The target is a PqqD family protein from Thermoplasmata. The site combines a helical face rich in hydrophobic side chains, an extended stretch near the N-terminus, and a short strand with its adjoining loop. The binder is a nanobody, numbered sequentially along its chain.

Target sequence: MRVKSEKKGFKLEIDKNAKPIRTAEWYEEEGLIRLKVIKFEGRLGKWLCNTLNKPNHIIVNLDEMGSFIWKRCDGKTTIGEILDELKESMGERFEKEGMEPRSFFFLHMLRNQGFIVWREEE

Starting nanobody: QVQLVESGGGLVQAGGSLRLSCTASGRLSSNDYMAWFRQAPGKEREFLATVFLGDDPIYYMDSVKGRFTISRDKGKNTVYLQMDSLKPEDTAVYYCTARSVLPSSSSYWGQGTQVTVSS

Structure prediction before any mutation:
Amino acid sequence: MRVKSEKKGFKLEIDKNAKPIRTAEWYEEEGLIRLKVIKFEGRLGKWLCNTLNKPNHIIVNLDEMGSFIWKRCDGKTTIGEILDELKESMGERFEKEGMEPRSFFFLHMLRNQGFIVWREEE
Amino acid sequence: QVQLVESGGGLVQAGGSLRLSCTASGRLSSNDYMAWFRQAPGKEREFLATVFLGDDPIYYMDSVKGRFTISRDKGKNTVYLQMDSLKPEDTAVYYCTARSVLPSSSSYWGQGTQVTVSS
């Protein structure tokens, strides 16, 4: 029996024909991608960082799969092509580690955070 | 550090239902997902279903779509797998896992819970 606070999720649908484009600052270090993410964009947040002598950014370290995908978010490669290339690169790991849903969740998170964009196809 | 404990396995006849639970002891973040896998004796581990903890998108493998439902109780730090219309082919040890979609390569696995479906 389902408890009151229990929630079912929703099916994530990603258009494999979409061509994601990076919009966050990033750099590569030893083959892995590092994202530089601004913590506060508003005047108040910037004032707080300066007042507390804290940086107004964080570094997000991507793992091997994330770095592979990020590098291909160039506005020219479809999500379907990125997944096909990932599958070829990872071999048996792709299915064994559930990399397809992992990739969808990663792209979903990147888009929700504004680190990539893409147009929905007609 | 996260520890995952599965429960709810057991013996059930074909056509029946079971509900598996996976409770995390420790803190998971909105950048994590939880997933269910299973492994029958002598076979490779098979991914089944997953939920992203940020805003609860889900994903099912086709082999279980329509029969299995993943759901979540955030207040209890628990993910469920409702398994309906069970078949003998569903007999396996069922594992829960948690992993970040972001930078960490660390994954956490439960000990597994046995599901046996008799014909």
């Amino acid at each position: 029996m389902r408890v009151k606070s229990e929630k079912k999720g929703f099916k994530l649908e990603i258009d494999k024909n979409a061509k994601p484009i990076r919009t966050a600052e990033w750099y590569e270090e030893e083959g892995l991608i590092r994202l530089k993410v601004i913590k506060f964009e508003g005047r108040l947040g910037k004032w707080l960082c300066n007042t507390l002598n804290k940086p107004n950014h964080i570094i997000v370290n991507l793992d091997e799969m994330g770095s592979f995908i990020w590098k291909r978010c160039d506005g020219k490669t479809t999500i379907g092509e990125i997944l096909d290339e990932l599958k070829e690169s990872m071999g048996e790991r792709f299915e064994k580690e559930g990399m397809e849903p992992r990739s969808f969740f990663f792209l979903h998170m990147l888009r929700n955070q504004g680190f990539i964009v893409w147009r929905e196809e007609e | 550090q996260v520890q995952l404990v599965e429960s709810g396995g057991g013996l059930v006849q074909a056509g029946g239902s079971l509900r598996l639970s996976c409770t995390a002891s420790g803190r998971l973040s909105s950048n994590d997902y939880m997933a269910w896998f299973r492994q029958a004796p002598g076979k490779e581990r098979e991914f089944l279903a997953t939920v992203f903890l940020g805003d609860d998108p889900i994903y099912y493998m086709d082999s279980v779509k329509g029969r299995f439902t993943i759901s979540r109780d955030k207040g209890k730090n628990t993910v469920y797998l409702q398994m309906d219309s069970l078949k003998p082919e569903d007999t396996a040890v069922y594992y829960c896992t948690a992993r970040s979609v972001l930078p960490s390569s660390s994954s956490y696995w439960g000990q597994g819970t046995q599901v046996t479906v008799s014909s």

All structures and binding changes here are computed, and none has been measured. Edited residues always belong to the binder, and the partners they contact belong to the target.

We begin with Asp56→Ser in CDR2, and predicted binding is unchanged. Both residues make the same backbone hydrogen bond to target Phe10, which needs no particular side chain. The starting sequence remains the working design.

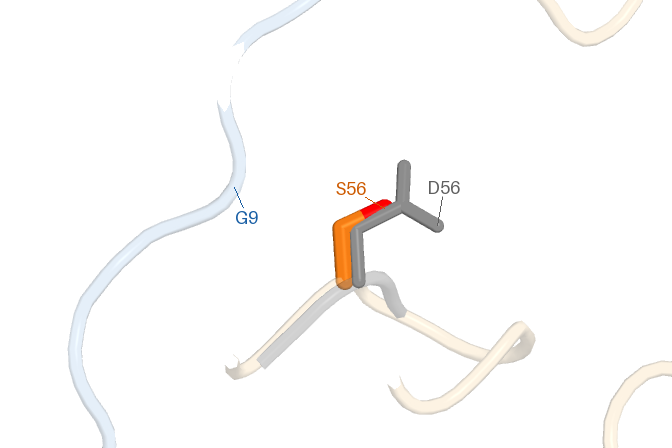
Asp56→Ser near target Gly9, with the old side chain gray, the new one orange and the target blue. Dashes in these pictures mark polar contacts in a single prediction; the discussion ignores those that don't recur across predictions.

Arg99→Pro and Pro103→Ser, both in CDR3, appear in the model to impair binding. Arg99 forms a salt bridge with target Asp63, while Pro103 rests against Asn61 and Leu62. The variant cannot be placed reliably, so we can neither read its contacts nor divide the blame.

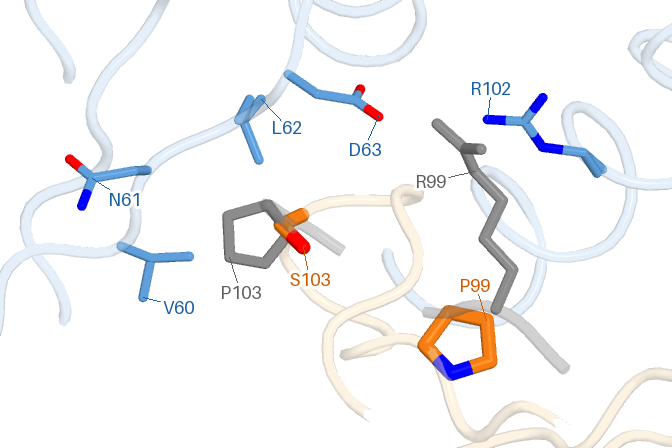
Arg99→Pro and Pro103→Ser with target Val60, Asn61, Leu62, Asp63 and Arg102.

With Phe52→Leu in CDR2 and Ser104→Ala in CDR3, the nanobody is predicted to bind far better. Leucine keeps target Phe105 and trades His108 for Met109, a natural partner for an aliphatic side chain. Ser104 has no persistent contact, whereas alanine lies against Asp63 and makes a backbone hydrogen bond to Asn61. Binder Asn31 and Val101 also gain Met109 and Phe106, respectively. Either edit could contribute, and both enter the working design.

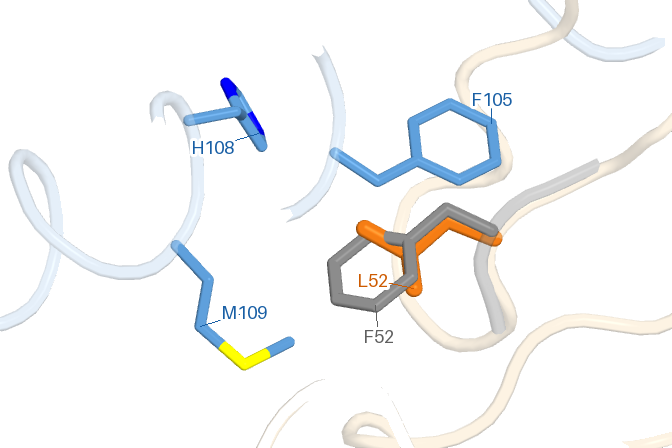
Phe52→Leu with target Phe105, His108 and Met109.

Pro57→Ser in CDR2 is probably indistinguishable from the working design in predicted binding. Proline touches target Phe10, Leu12 and Phe105, and serine keeps only Leu12. A new hydrogen bond from binder Asp55 to His108 may compensate. Proline stays.

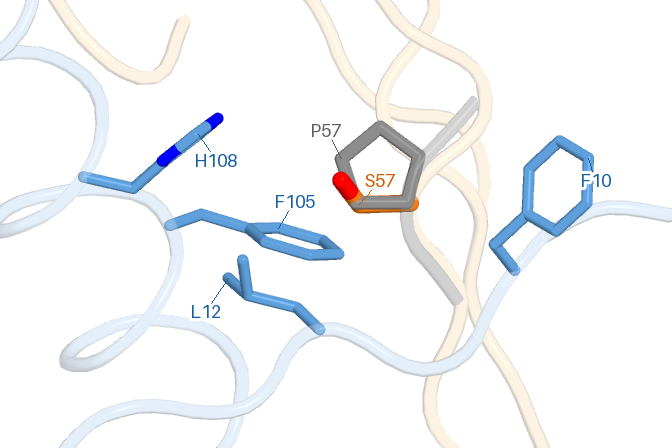
Pro57→Ser with target Phe10, Leu12, Phe105 and His108.

For Tyr33→Pro in CDR1 with Asp55→Asn in CDR2, expected affinity is far lower. Tyr33 lies against target Arg102 and Phe105, while Asp55 only grazes Phe10. No dependable complex emerges, but losing the ring and constraining the backbone with proline seems the likelier cause.

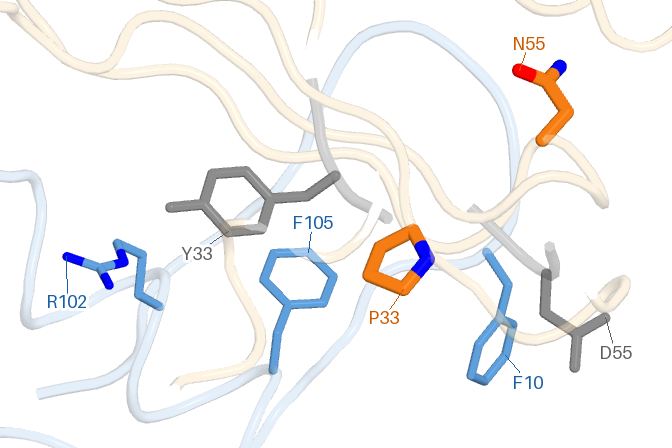
Tyr33→Pro and Asp55→Asn with target Phe10, Arg102 and Phe105.

After Thr50→Ser and Asp55→Asn, both in CDR2, predicted binding is about the same. Serine, a methyl group smaller, gives up target Pro101 but keeps Phe105, and residue 55 still just brushes Phe10. Neither edit is kept, though tolerance of Asn55 here points toward Pro33 in the previous round.

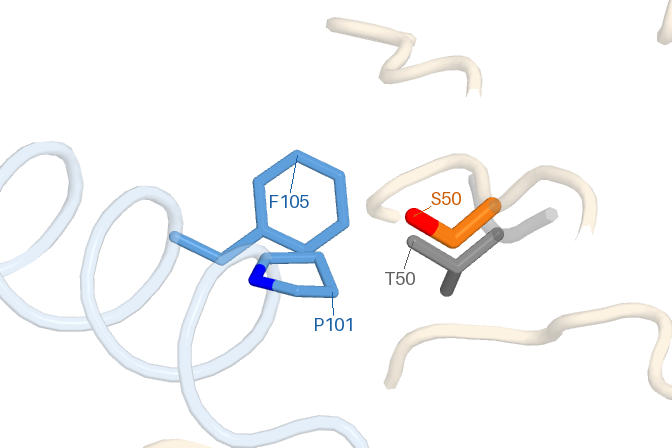
Thr50→Ser with target Pro101 and Phe105.

Leu52→Tyr appears to weaken modelled binding. The ring adds target His108 to Phe105 and Met109, but binder Asn31, Val101 and Ala104 lose their packing against Met109, Phe106 and Asp63, respectively. Those contacts arrived with Leu52 and Ala104, suggesting that an aromatic ring here shifts the neighbouring loops. We keep leucine.

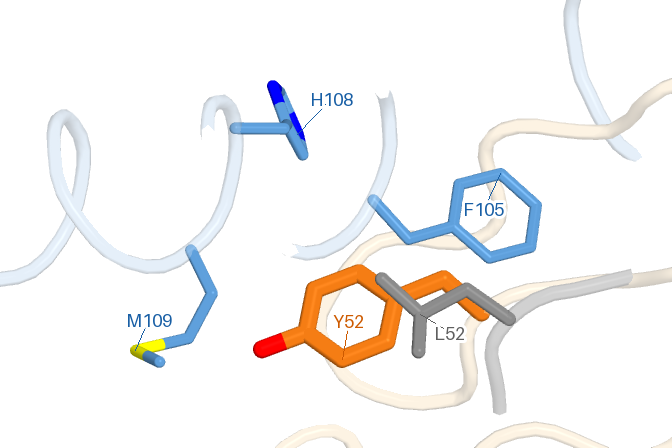
Leu52→Tyr with target Phe105, His108 and Met109.

With Asn31→Phe in CDR1, the nanobody plausibly binds worse in the model. Asparagine touches target Met109, but phenylalanine finds no lasting partner, so the added hydrophobic surface apparently goes unused. Asn31 stays.

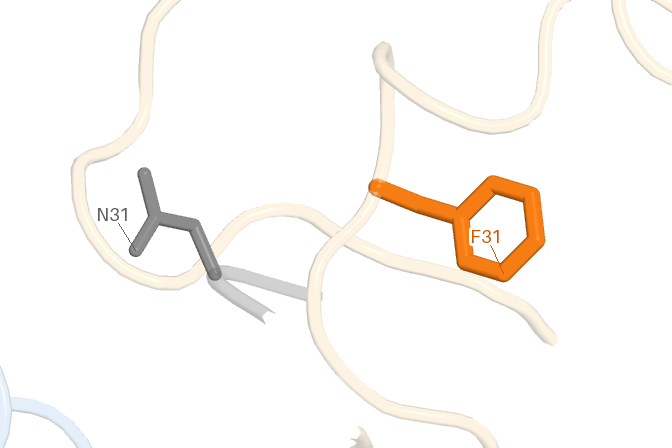
Asn31→Phe, with the old binder laid onto the new pose and no target residue close enough to draw.

Arg99→Pro, now alone, is predicted to bind far more loosely than the working design. Arginine pairs with target Asp63, despite sitting near the like-charged Arg102. Proline removes that charge and restricts the CDR3 backbone, and either could matter, since the variant has no trustworthy placement. Arginine stays.

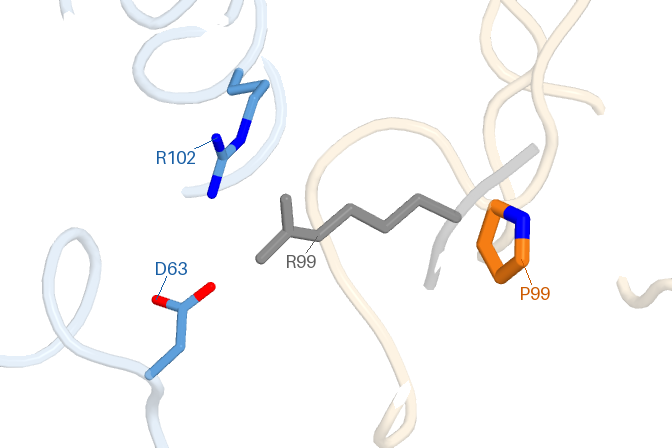
Arg99→Pro with target Asp63 and Arg102, the variant laid onto the earlier design's pose.

For Val101→Gly in CDR3, computed affinity is much lower. Valine nestles against target Phe105, Phe106 and Met109, while glycine merely skims the last two. The edit probably leaves a hydrophobic gap and loosens the loop, so valine is retained.

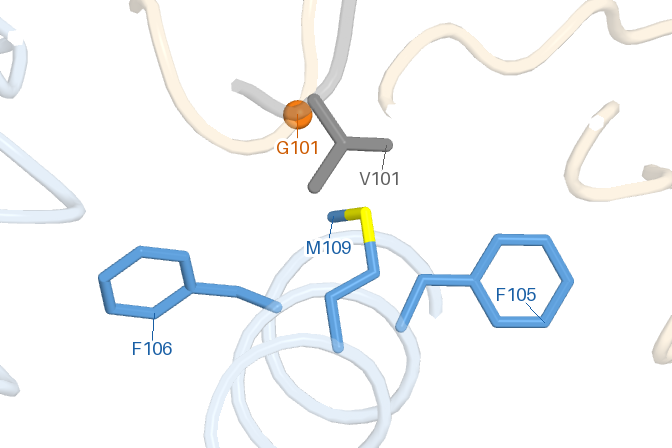
Val101→Gly with target Phe105, Phe106 and Met109.

Predicted binding after Leu52→Glu with Arg99→Met is sharply reduced. The pair puts a carboxylate where leucine meets target Phe105 and Met109, and removes the charge facing Asp63. Both look unfavourable, but there is no reliable complex to examine, and neither is adopted.

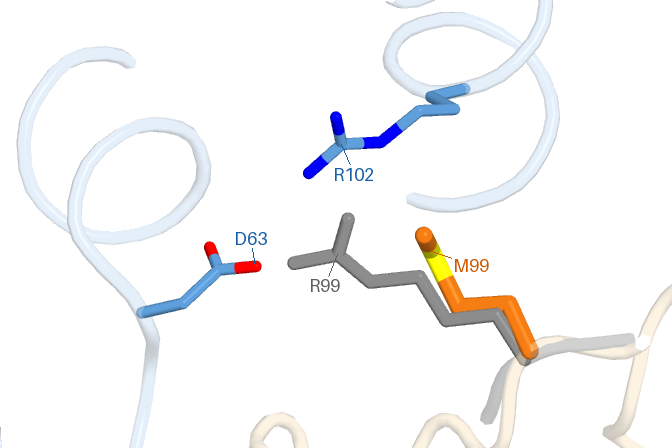
Arg99→Met with target Asp63 and Arg102, the variant laid onto the earlier design's pose.

Modelling Ser30→Thr in CDR1 with Leu102→Val in CDR3 suggests impaired binding. Residue 30 loses a glancing contact with target Met109, and the shorter valine keeps Met109 but no longer reaches Val60. Lost reach is a reasonable explanation, although the edits are not separated. Both are dropped.

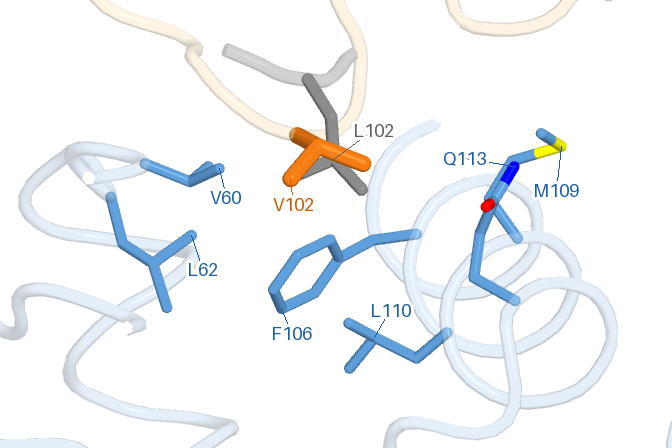
Leu102→Val with target Val60, Leu62, Phe106, Met109, Leu110 and Gln113.

With Pro103→Asn in CDR3, the nanobody is expected to bind far better. Proline only brushes target Val60 and Asn61, whereas asparagine hydrogen-bonds to the Asn61 backbone. A polar group plausibly suits this strand, and removing proline may let the loop settle, evidently outweighing the loss of binder Asn31's contact with Met109. Asn103 joins the working design.

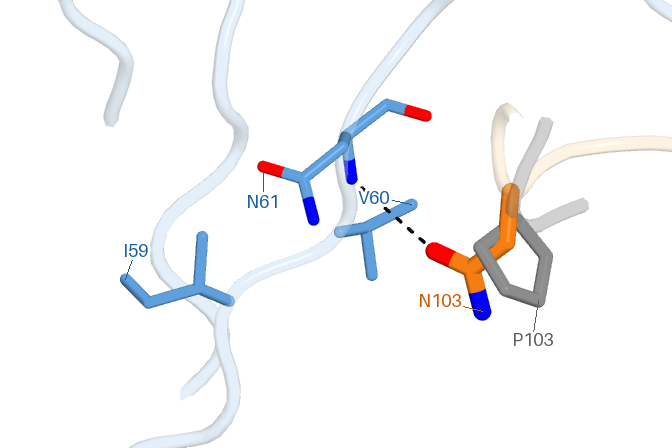
Pro103→Asn with target Ile59, Val60 and Asn61.

Pro57→Ser, tried on this new background, is predicted to be far looser. Serine keeps target Leu12 and exchanges Phe10 for Phe105, while binder Asp55 gains its His108 bond and framework Phe37 loses Glu97. These contacts do not really explain why a previously neutral edit now costs so much. Proline remains.

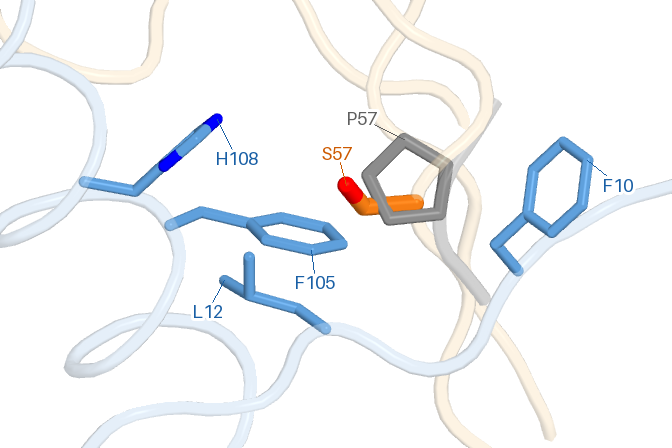
Pro57→Ser with target Phe10, Leu12, Phe105 and His108.

For Asp56→Gly with Leu102→Tyr, modelled affinity is similar. Glycine preserves the backbone bond to target Phe10. Tyrosine keeps Phe106 and Met109, swaps Leu110 and Phe115 for Val60 and Leu62, and adds a backbone bond to Asp63. Elsewhere, binder Arg99 loses its salt bridge and Val101 loses Phe105. Gains and losses seem to cancel, and the working design stands.

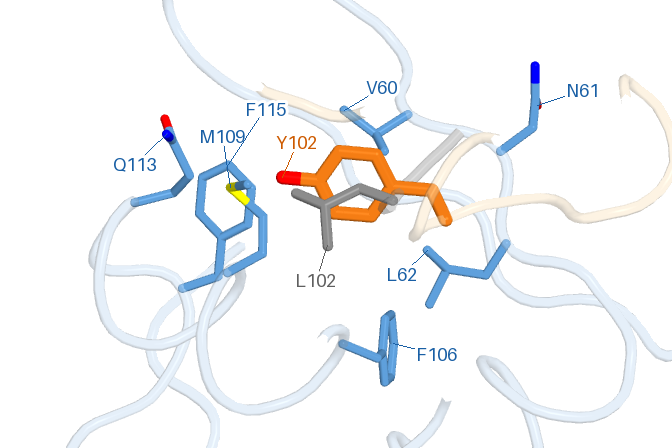
Leu102→Tyr with target Val60, Asn61, Leu62, Phe106, Met109, Gln113 and Phe115.

Predicted binding after Tyr33→Asp with Pro57→Ser is reduced. Aspartate still touches target Phe105 but, despite its complementary charge, loses tyrosine's packing and hydrogen bond with Arg102. Serine again gives up Phe10, and binder Arg99 and Ala104 lose their contacts around Asn61 and Asp63. Ser57 alone fares worse still, so we cannot pin the decline on Asp33. Neither is kept.

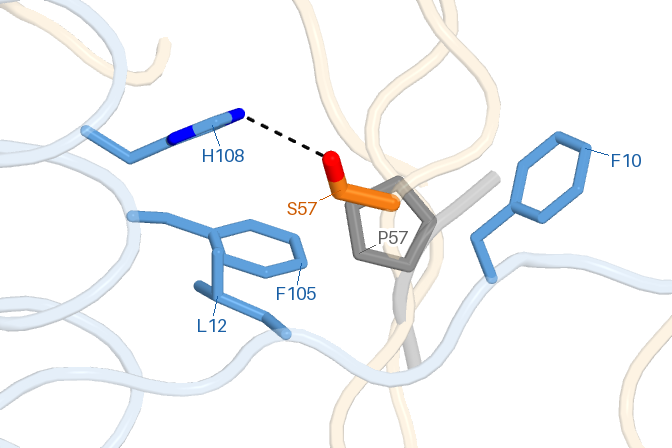
Pro57→Ser with target Phe10, Leu12, Phe105 and His108.

Leu52→Met with Ala104→Val appears to impair computed binding severely. Methionine extends from target Phe105 to His108 and Met109. Valine keeps alanine's contacts and adds packing against Asn61 and Leu62, while binder Phe37 loses Glu97. The added contacts do not account for the decline, though extra bulk at either position might disturb the fit. Both edits are set aside.

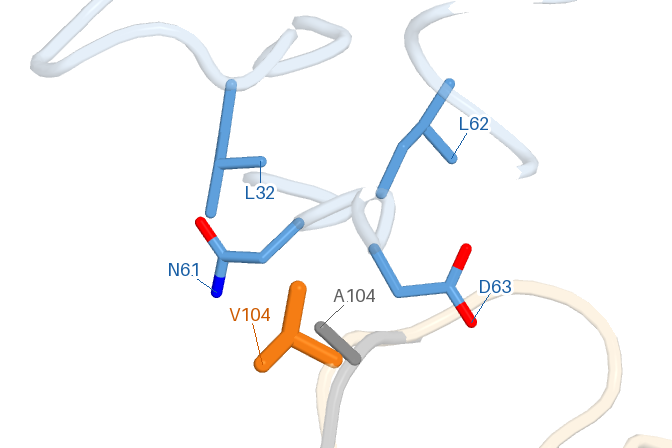
Ala104→Val with target Leu32, Asn61, Leu62 and Asp63.

The best design overall carries Phe52→Leu, Pro103→Asn and Ser104→Ala. It is predicted to bind far better than the starting nanobody, with a confidently modelled interface.

Final nanobody: QVQLVESGGGLVQAGGSLRLSCTASGRLSSNDYMAWFRQAPGKEREFLATVLLGDDPIYYMDSVKGRFTISRDKGKNTVYLQMDSLKPEDTAVYYCTARSVLNASSSYWGQGTQVTVSS

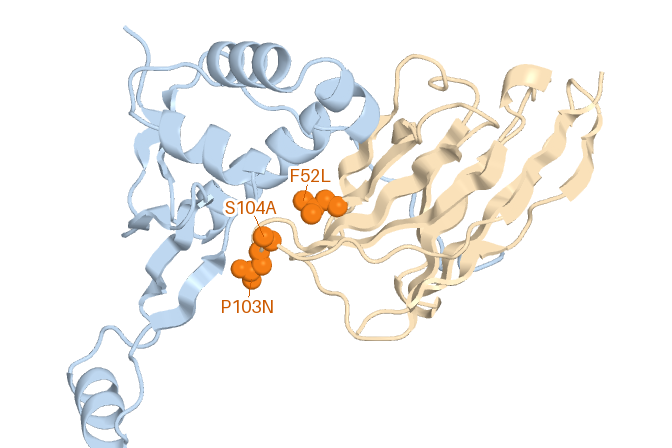
The final complex, with the target pale blue, the binder pale orange and side chains that differ from the start as orange spheres.

The predictions favour close hydrophobic coverage of the target helix bearing Phe105, Phe106 and Met109. Binder Val101 fills that patch, with Leu52 beside it and a large hydrophobic side chain at 102, while Tyr33 spans target Arg102 and Phe105. Along target Asn61 to Asp63, they favour Asn103 for hydrogen bonding, a small Ala104 and Arg99, although the arginine's salt bridge can be lost when other contacts are gained.

At the target's N-terminal stretch, binder residues 56 and 58 pair with the Phe10 backbone, and Pro57 is worth keeping. The side chains at 55 and 56 appear forgiving. Framework contacts, including binder Arg19 with target Glu6, complete the modelled interface but are untested by edits.

The predictions argue against proline at binder position 99 and probably 33, glycine at 101, phenylalanine at 31 and tyrosine at 52. Charge at 52 and extra bulk at 104 are also suspect, though tried only alongside other edits. Reaching target His108 is not enough, since no variant that gains that contact improves predicted binding.